Engineer: The target is a DUF3795 domain-containing protein from an unclassified Chloroflexota bacterium, possibly just one domain of it.

Target sequence: MTNKEQENLIAPCGLYCGACTIRLAGKRGDTKLLEQIAEVLTVQQGRPIKAEDLACEGCLSPGVVAIVCRDCALRACALEKGLKHCSQCSDSPCQQIIDFNNDGLPHHGEVLENIHRQQQTGVNAWVEEQERRWGCSHCSCVIDWYAAQCPDCGFALTAQFSPPQS

Starting minibinder: QARRFLEIKDPEARREFKKEINQALFQHIDKLRQGGLENMPDEFFEEVRRIVKKYLGEDADREEILALLKAL

A model of the two together, with the target as the first chain:
Amino acid sequence: MTNKEQENLIAPCGLYCGACTIRLAGKRGDTKLLEQIAEVLTVQQGRPIKAEDLACEGCLSPGVVAIVCRDCALRACALEKGLKHCSQCSDSPCQQIIDFNNDGLPHHGEVLENIHRQQQTGVNAWVEEQERRWGCSHCSCVIDWYAAQCPDCGFALTAQFSPPQS
Amino acid sequence: QARRFLEIKDPEARREFKKEINQALFQHIDKLRQGGLENMPDEFFEEVRRIVKKYLGEDADREEILALLKAL
Repeated sequence: MTNKEQENLIAPCGLYCGACTIRLAGKRGDTKLLEQIAEVLTVQQGRPIKAEDLACEGCLSPGVVAIVCRDCALRACALEKGLKHCSQCSDSPCQQIIDFNNDGLPHHGEVLENIHRQQQTGVNAWVEEQERRWGCSHCSCVIDWYAAQCPDCGFALTAQFSPPQS
Repeated sequence: QARRFLEIKDPEARREFKKEINQALFQHIDKLRQGGLENMPDEFFEEVRRIVKKYLGEDADREEILALLKAL
């Protein structure tokens, strides 16, 4: 995988698209999971979100991008500034990314740490770390953020996120 | 019922309400992924009931909670 391809696996906000539940559900044709994701996103977004709006090749892909990414203010801000990633922004961390980090979604709770680590290691080394983290330990299958079982071998997976403190 | 939840006027309180709803949803992510919102365990509905009472002063039953979550 080229350095440019690796950079496009990072969302502007610092999330890793390689393990994104939306992207992988679409890639695998898991329509039931996409419908459940749409249900959650309808709650989160305060508007109807349908499974057919969730096809996604990654937030920085020139191809199909899910509606929640197309409408994402963090993505819009980075693109307007001519940046790929918030890790490149001189105003980082801004209040918008802090609020995103703290919105109660477990994978969002890592974005401040992700940005910091990307600044320390460079984004290409950071992607290599994510590829190791989001691989099934029993087989080579990529696992998504919230998988309880490997989709290929069925091996039980350990939860990757601590529950947020209320 | 859903209109009442849209009436949290304080932006900070509205953000904290949504944060607590997100936390409750993802505490039960495996059940959500298996069966969707309608098949969440009683534990989830009890937690959301507490959150609704905390921010809106209302007791909500299961059907009212589902209507809220689908309209939010």

Where is the site?

Analyst: It spans the target helix carrying Gln36, Glu39, Val40, Val43 and Gln44, the stretch from Asp103 to Pro106, and loops around Tyr146 and Pro164. The binder meets it mainly with its first helix. Every structure and binding outcome here is a computer prediction, not a measurement.

Engineer: The first step mutates the binder with Asn22Ser, Gln34Asn and Leu37His. What happens?

Analyst: Asn22 hydrogen-bonds to the backbone of target Asp103, Gln34 grazes the target, and Leu37 lies against target Glu39, bonding through its own backbone. The modelled interaction gets much weaker, with no reliable pose. Shortening Asn22 or making Leu37 polar could be responsible.

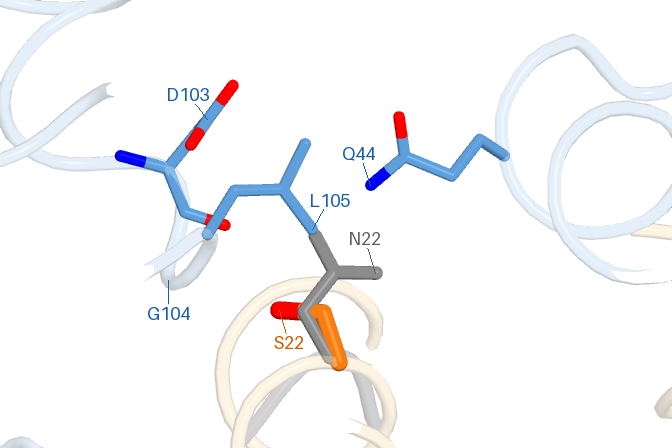
Asn22Ser overlaid on the earlier pose near Asp103 and Leu105, with old side chains gray, new ones orange and target residues blue. Only one of the repeated predictions is pictured each time, with dashes for its possible hydrogen bonds; the discussion ignores those that don't recur across predictions.

Engineer: What about Lys18Leu, Asn22Asp and Lys70Arg?

Analyst: Both lysines are peripheral, while Asn22 also rests on target Gly104 and Leu105. This is computed to be very unfavorable, and the placement becomes uncertain. Aspartate loses the amide's hydrogen-bond donor and may be repelled by target Asp103.

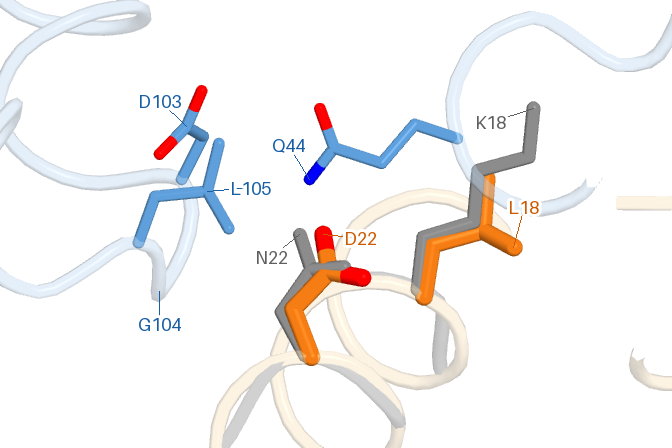
Asn22Asp and Lys18Leu overlaid on the earlier pose near Gln44 and Asp103.

Engineer: And Lys19Arg, Ile29Met and Leu32Val?

Analyst: Lys19 touches target Asn102 and Asp103, Ile29 touches Tyr146, and Leu32 touches Val40. The modelled interaction gets stronger, making this the current lead. Arg19 meets target Asp103 and Gly104, Val32 adds a backbone bond to Gln36, and Met29 reaches Ile37 and Val40 as well as Tyr146. Flexible methionine may fill that hydrophobic patch better, offsetting the hydrogen bond Asn22 loses.

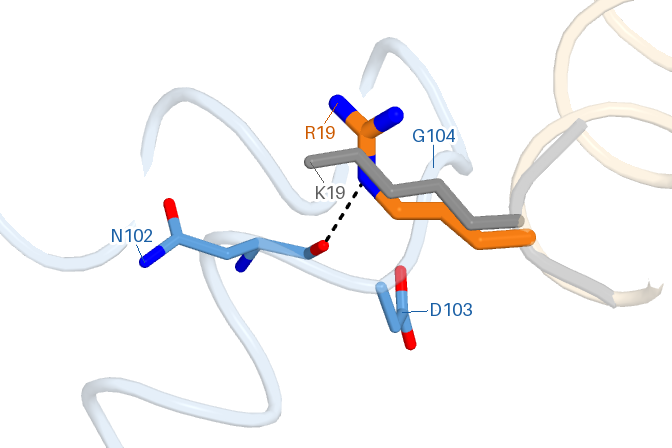
Lys19Arg beside target Asn102, Asp103 and Gly104.

Engineer: From there, Arg19Trp, Gln23Phe, Gly36Asn and Leu72Ser?

Analyst: Arg19 and Gln23 flank target Gly104, with Gln23 also on Pro164; the other two sit at the fringe. Predicted binding falls sharply, leaving no dependable pose. Two bulky rings together might crowd these target loops.

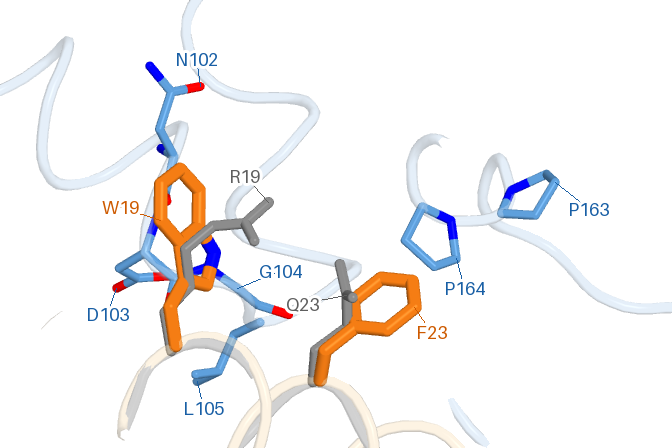
Arg19Trp and Gln23Phe overlaid on the earlier pose near Gly104 and Pro164.

Engineer: How do Gln23Arg, Leu37Tyr and Lys70Arg fare?

Analyst: Gln23 contacts target Gly104 and Pro164, Leu37 contacts Glu39, and Lys70 has no lasting partner. The set is computed to be strongly unfavorable. No clear arrangement emerges, though tyrosine may fit poorly in leucine's place.

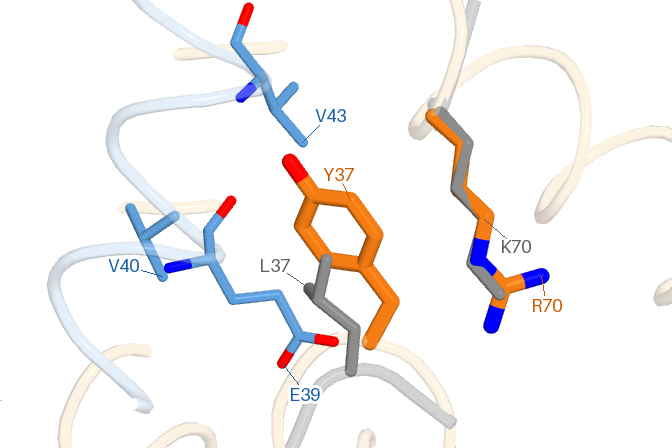
Leu37Tyr and Lys70Arg overlaid on the earlier pose near Glu39 and Val43.

Engineer: Next come Asn22Asp, Gln23Trp, Arg33Glu and Leu69Ile.

Analyst: Asn22 now lies on target Gln44 and Leu105, Gln23 on Pro164, and Leu69 on Val43. Arg33 forms a salt bridge with target Asp144 and a hydrogen bond to Tyr146's backbone. The modelled interaction weakens greatly and has no settled geometry. New negative charges near target Asp103 and Asp144 are plausible causes.

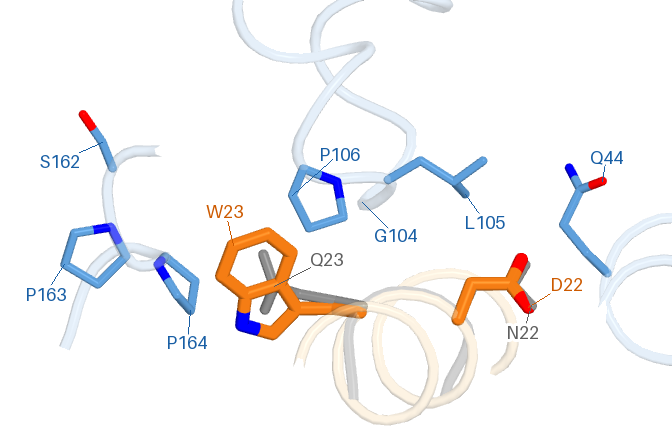
Gln23Trp and Asn22Asp overlaid on the earlier pose near Gln44 and Pro164.

Engineer: What do Leu25Tyr, Leu37His and Leu72Tyr do?

Analyst: Leu25 nestles against target Val40 and Val43, Leu37 meets Glu39, and Leu72 skims Val43. The result is computed to be far less favorable, without a trustworthy pose. The valines may not accommodate a large ring with a hydroxyl.

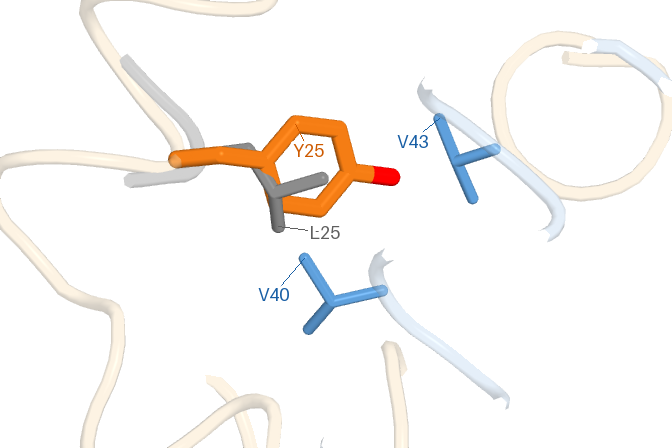
Leu25Tyr overlaid on the earlier pose beside Val40 and Val43.

Engineer: Suppose we take Arg19Lys, Met29Glu and Leu72Val.

Analyst: Arg19 sits by target Asp103, Met29 covers Ile37, Val40 and Tyr146, and Leu72 is marginal. The modelled interaction gets much weaker, and docking is uncertain. Lysine merely restores the starting residue, so I suspect glutamate, a charge costly to bury among hydrophobic groups.

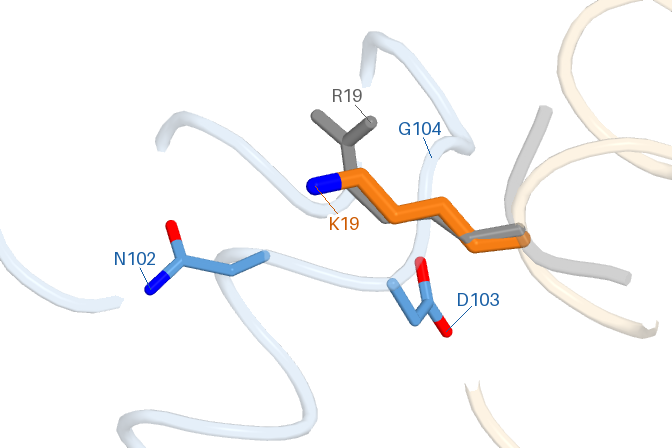
Arg19Lys near target Asp103 and Gly104.

Engineer: And Arg19Met, Gln27Val and Leu37Phe?

Analyst: Arg19 touches target Asp103 and Gly104, Gln27 brushes Pro164, and Leu37 leans on Glu39. Together they are computed to be highly unfavorable. With no credible pose, the contacts don't reveal why.

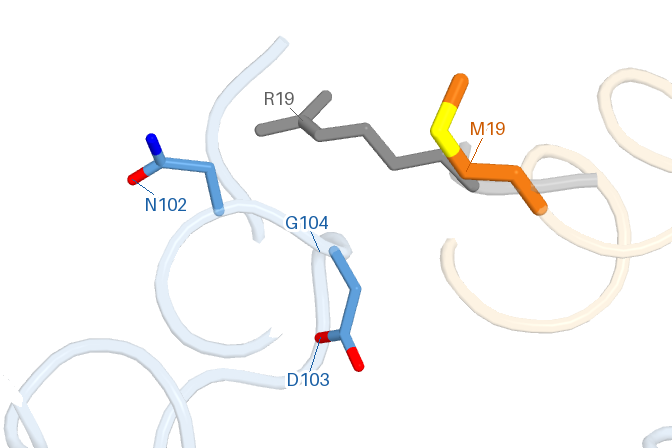
Arg19Met near target Asn102, Asp103 and Gly104.

Engineer: What about Gln23Ser, Met29Trp, Val32Leu and Leu37Arg?

Analyst: Gln23 meets target Pro164, Met29 and Val32 share Val40, and Leu37 meets Glu39. Predicted binding drops steeply, and no firm placement results. Rigid tryptophan may overfill methionine's space, and offering Glu39 a positive partner doesn't rescue the set.

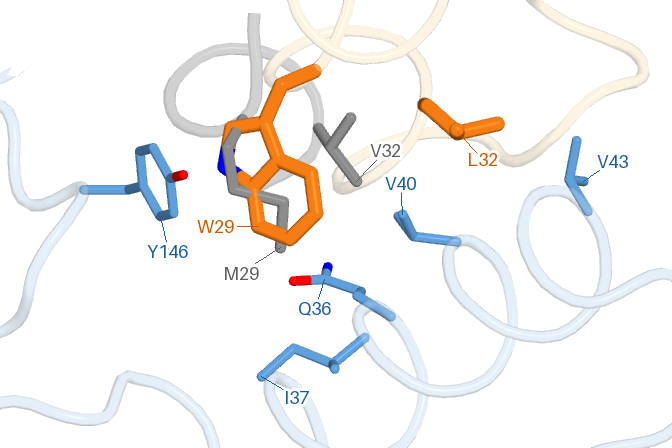
Met29Trp and Val32Leu near target Ile37, Val40 and Tyr146.

Engineer: Then Arg19His, Asp30Val and Arg33Thr?

Analyst: Arg19 borders target Asp103, Asp30 just reaches Tyr146 and Ala148, and Arg33 pairs with Asp144. The modelled interaction is much weaker, its pose unresolved. Threonine may be too small to repay the loss of arginine's contacts.

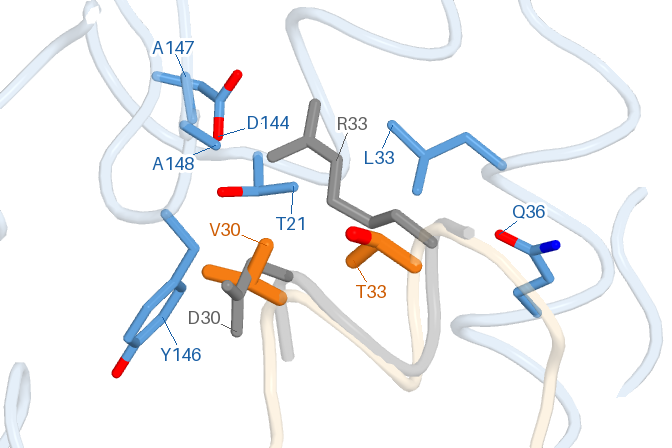
Arg33Thr and Asp30Val near target Asp144, Tyr146 and Ala148.

Engineer: How about Arg19Tyr, Asn22Val, Asp30Ile and Arg33Ile?

Analyst: The same arginine contacts and Asp30's light touch are at stake, plus Asn22's contact with target Gln44 and Leu105. This is computed to be favorable and becomes the current lead. The binder shifts: Ile30 rests on target Tyr146, Ile33 on Val40, and Val22 on Gln44, while Tyr19 has no stable partner. Binder Gln34 gains a hydrogen bond to Tyr146's backbone. Hydrophobic packing seems to compensate for the salt bridge, though no single mutation can claim the gain.

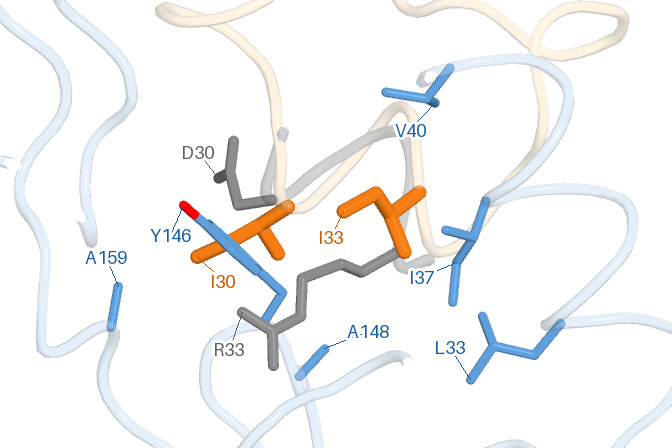
Arg33Ile and Asp30Ile near target Val40 and Tyr146, with the old binder overlaid on the new pose.

Engineer: On that design, Leu25Phe, Phe26His and Ile30Met?

Analyst: Leu25 covers target Val40 and Val43, Phe26 lies between Gln44 and the Asp103 to Leu105 loop, and Ile30 touches Tyr146. The modelled interaction gets far weaker. Yet Phe25 and Met30 keep those partners, and His26 adds hydrogen bonds to target Gln44 and Asp103's backbone. The contacts don't explain the loss; perhaps burying a more polar ring costs more than the bonds return.

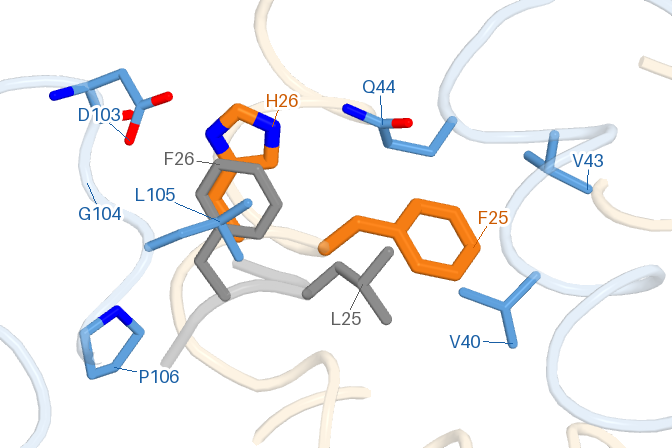
Phe26His and Leu25Phe near target Val40, Gln44 and Asp103.

Engineer: What of Phe26Glu, Met29Ile, Leu37Phe and Lys70Arg?

Analyst: Phe26 and Met29 both press on target Leu105, while Leu37 and, faintly, Lys70 touch Glu39. The combination is computed to be very unfavorable, with no convincing pose. Replacing a hydrophobic ring with a charge near target Asp103 is a likely contributor.

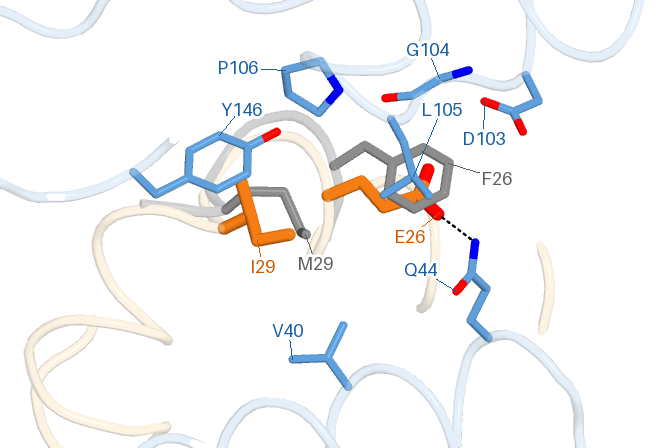
Phe26Glu and Met29Ile near target Val40, Asp103 and Leu105.

Engineer: And Leu25Ile, Val32Lys and Leu72Ala?

Analyst: Leu25 sits on target Val40 and Val43, which Val32 and Leu72 respectively only graze. Predicted binding is much poorer, and the placement is unclear. Isoleucine's branching may spoil the fit, or lysine may be unwelcome beside Val40.

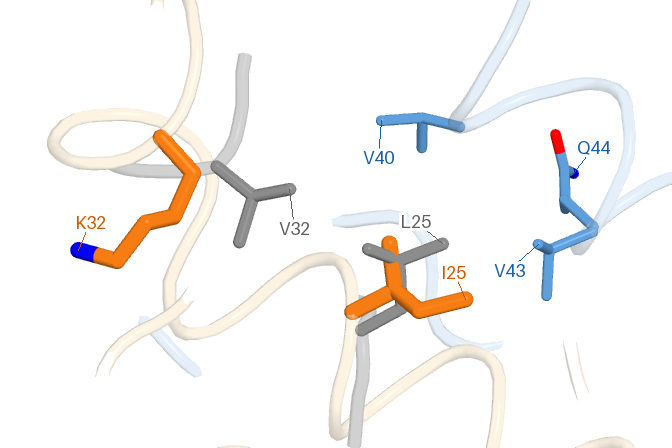
Leu25Ile and Val32Lys near target Val40 and Val43.

Engineer: What happens with Ile21Val, Gln23His and Gln34Asn?

Analyst: Ile21 skims target Val43, Gln23 now bonds to Asp103's backbone, and Gln34 bonds to Gln36 and Tyr146. The modelled interaction strengthens, so all three enter the current lead. Asn34 keeps both bonds, Val21 stays marginal, and His23 moves onto target Pro164. Binder Val22, Phe26 and Ile30 pick up target Val43, Pro106 and Ala148 respectively, suggesting snugger seating. Gln34Asn also appeared in the unfavorable first step, so a set's outcome need not describe each member.

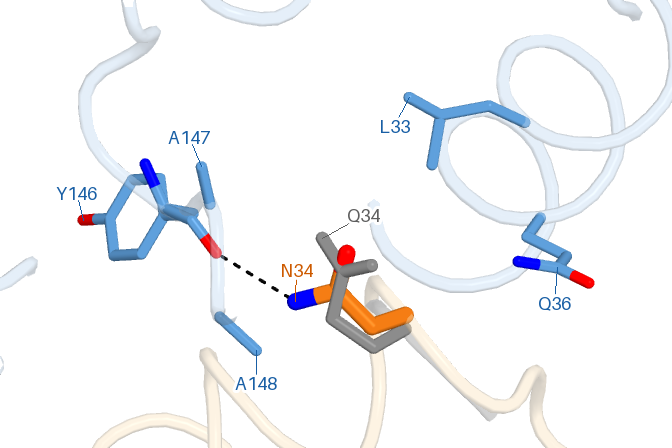
Gln34Asn near target Gln36 and Tyr146.

Engineer: Next, Ile30Met, Glu38Gln and Leu72Ile?

Analyst: Ile30 spans target Tyr146, Ala148 and Ala159, Glu38 sits near the like-charged Glu39, and Leu72 is peripheral. These are computed to be strongly unfavorable. Gln38 removes the repulsion, but Met30 retains only Tyr146, and binder Gln27 loses target Pro164. Compact isoleucine probably suits the alanine surface better.

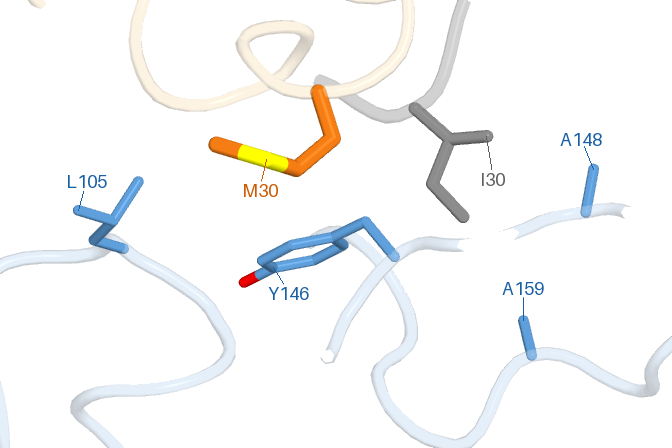
Ile30Met near target Tyr146, Ala148 and Ala159.

Engineer: How do Phe26Leu, Asn34Ser and Leu37Val fare?

Analyst: Phe26 bridges target Gln44, Leu105, Pro106 and Pro164, Asn34 bonds to Tyr146's backbone, and Leu37 meets Glu39. The modelled interaction weakens drastically, with no reliable pose. Each side chain shrinks, possibly leaving gaps and putting that bond out of reach.

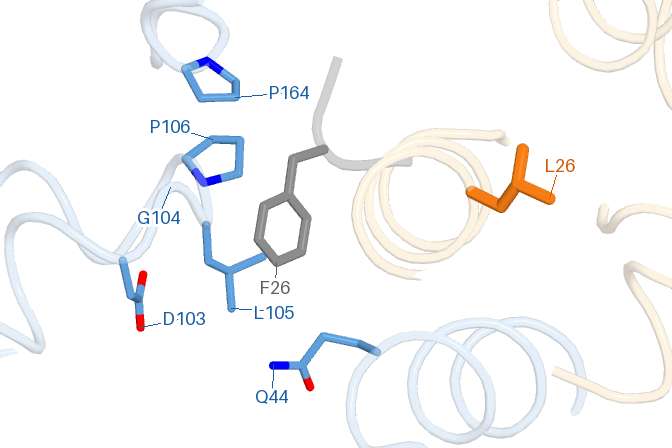
Phe26Leu overlaid on the earlier pose near Gln44, Leu105 and Pro164.

Engineer: And Lys18Asp, Leu25Val, Ile30Arg and Leu37Gln?

Analyst: Lys18 has no regular partner, but Leu25 covers the target valines, Ile30 the alanines and Tyr146, and Leu37 lies on Glu39. This is computed to be far less favorable, and the pose is uncertain. Smaller or polar replacements probably undo hydrophobic packing.

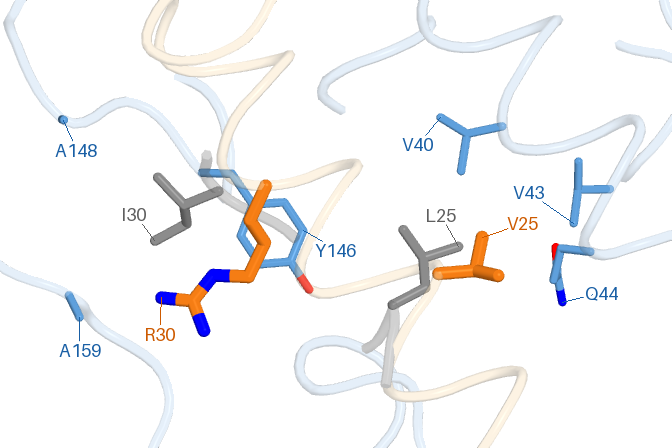
Ile30Arg and Leu25Val near target Val40, Val43 and Tyr146.

Engineer: Which design is best overall?

Analyst: The current lead, completed by Ile21Val, Gln23His and Gln34Asn. It is predicted to bind far better than the start, with a confidently modelled interface.

Final sequence: QARRFLEIKDPEARREFKYEVVHALFQHMIKVINGGLENMPDEFFEEVRRIVKKYLGEDADREEILALLKAL

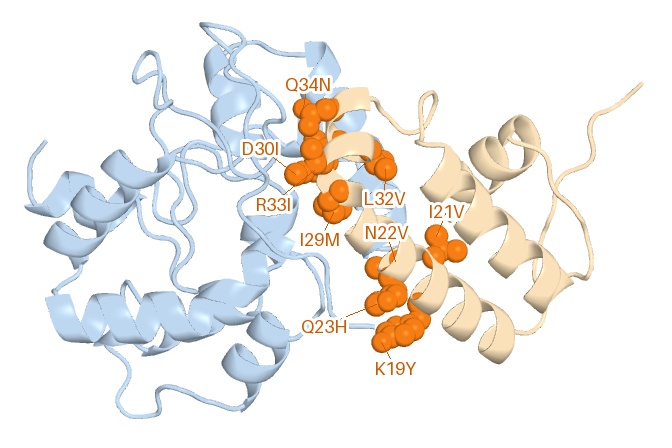
The final complex, with the target pale blue, the binder pale orange and side chains that differ from the start as orange spheres.

Engineer: So what does this target want?

Analyst: The predictions favor a hydrophobic face on the binder's first helix. Val22 and Leu25 cover target Val43, and aromatic Phe26 fills the space by Leu105, Pro106 and Pro164. Flexible Met29 and branched Ile33 join target Val40 to Tyr146, while Ile30 covers Ala148 and Ala159.

Polar residues suit the rim. Binder Asn34 and Gln27 bond to the backbones of target Tyr146 and Pro164 respectively, His23 rests on Pro164, and Lys70 forms a salt bridge with Glu39. Leu37 looks worth keeping, since every set replacing it is computed to be unfavorable.

The predictions argue against charges at binder positions 22, 26, 29 and 30, resizing Leu25, and trading Phe26's ring for hydrogen bonds. Because the mutations always come in groups, these preferences are inferences about each position.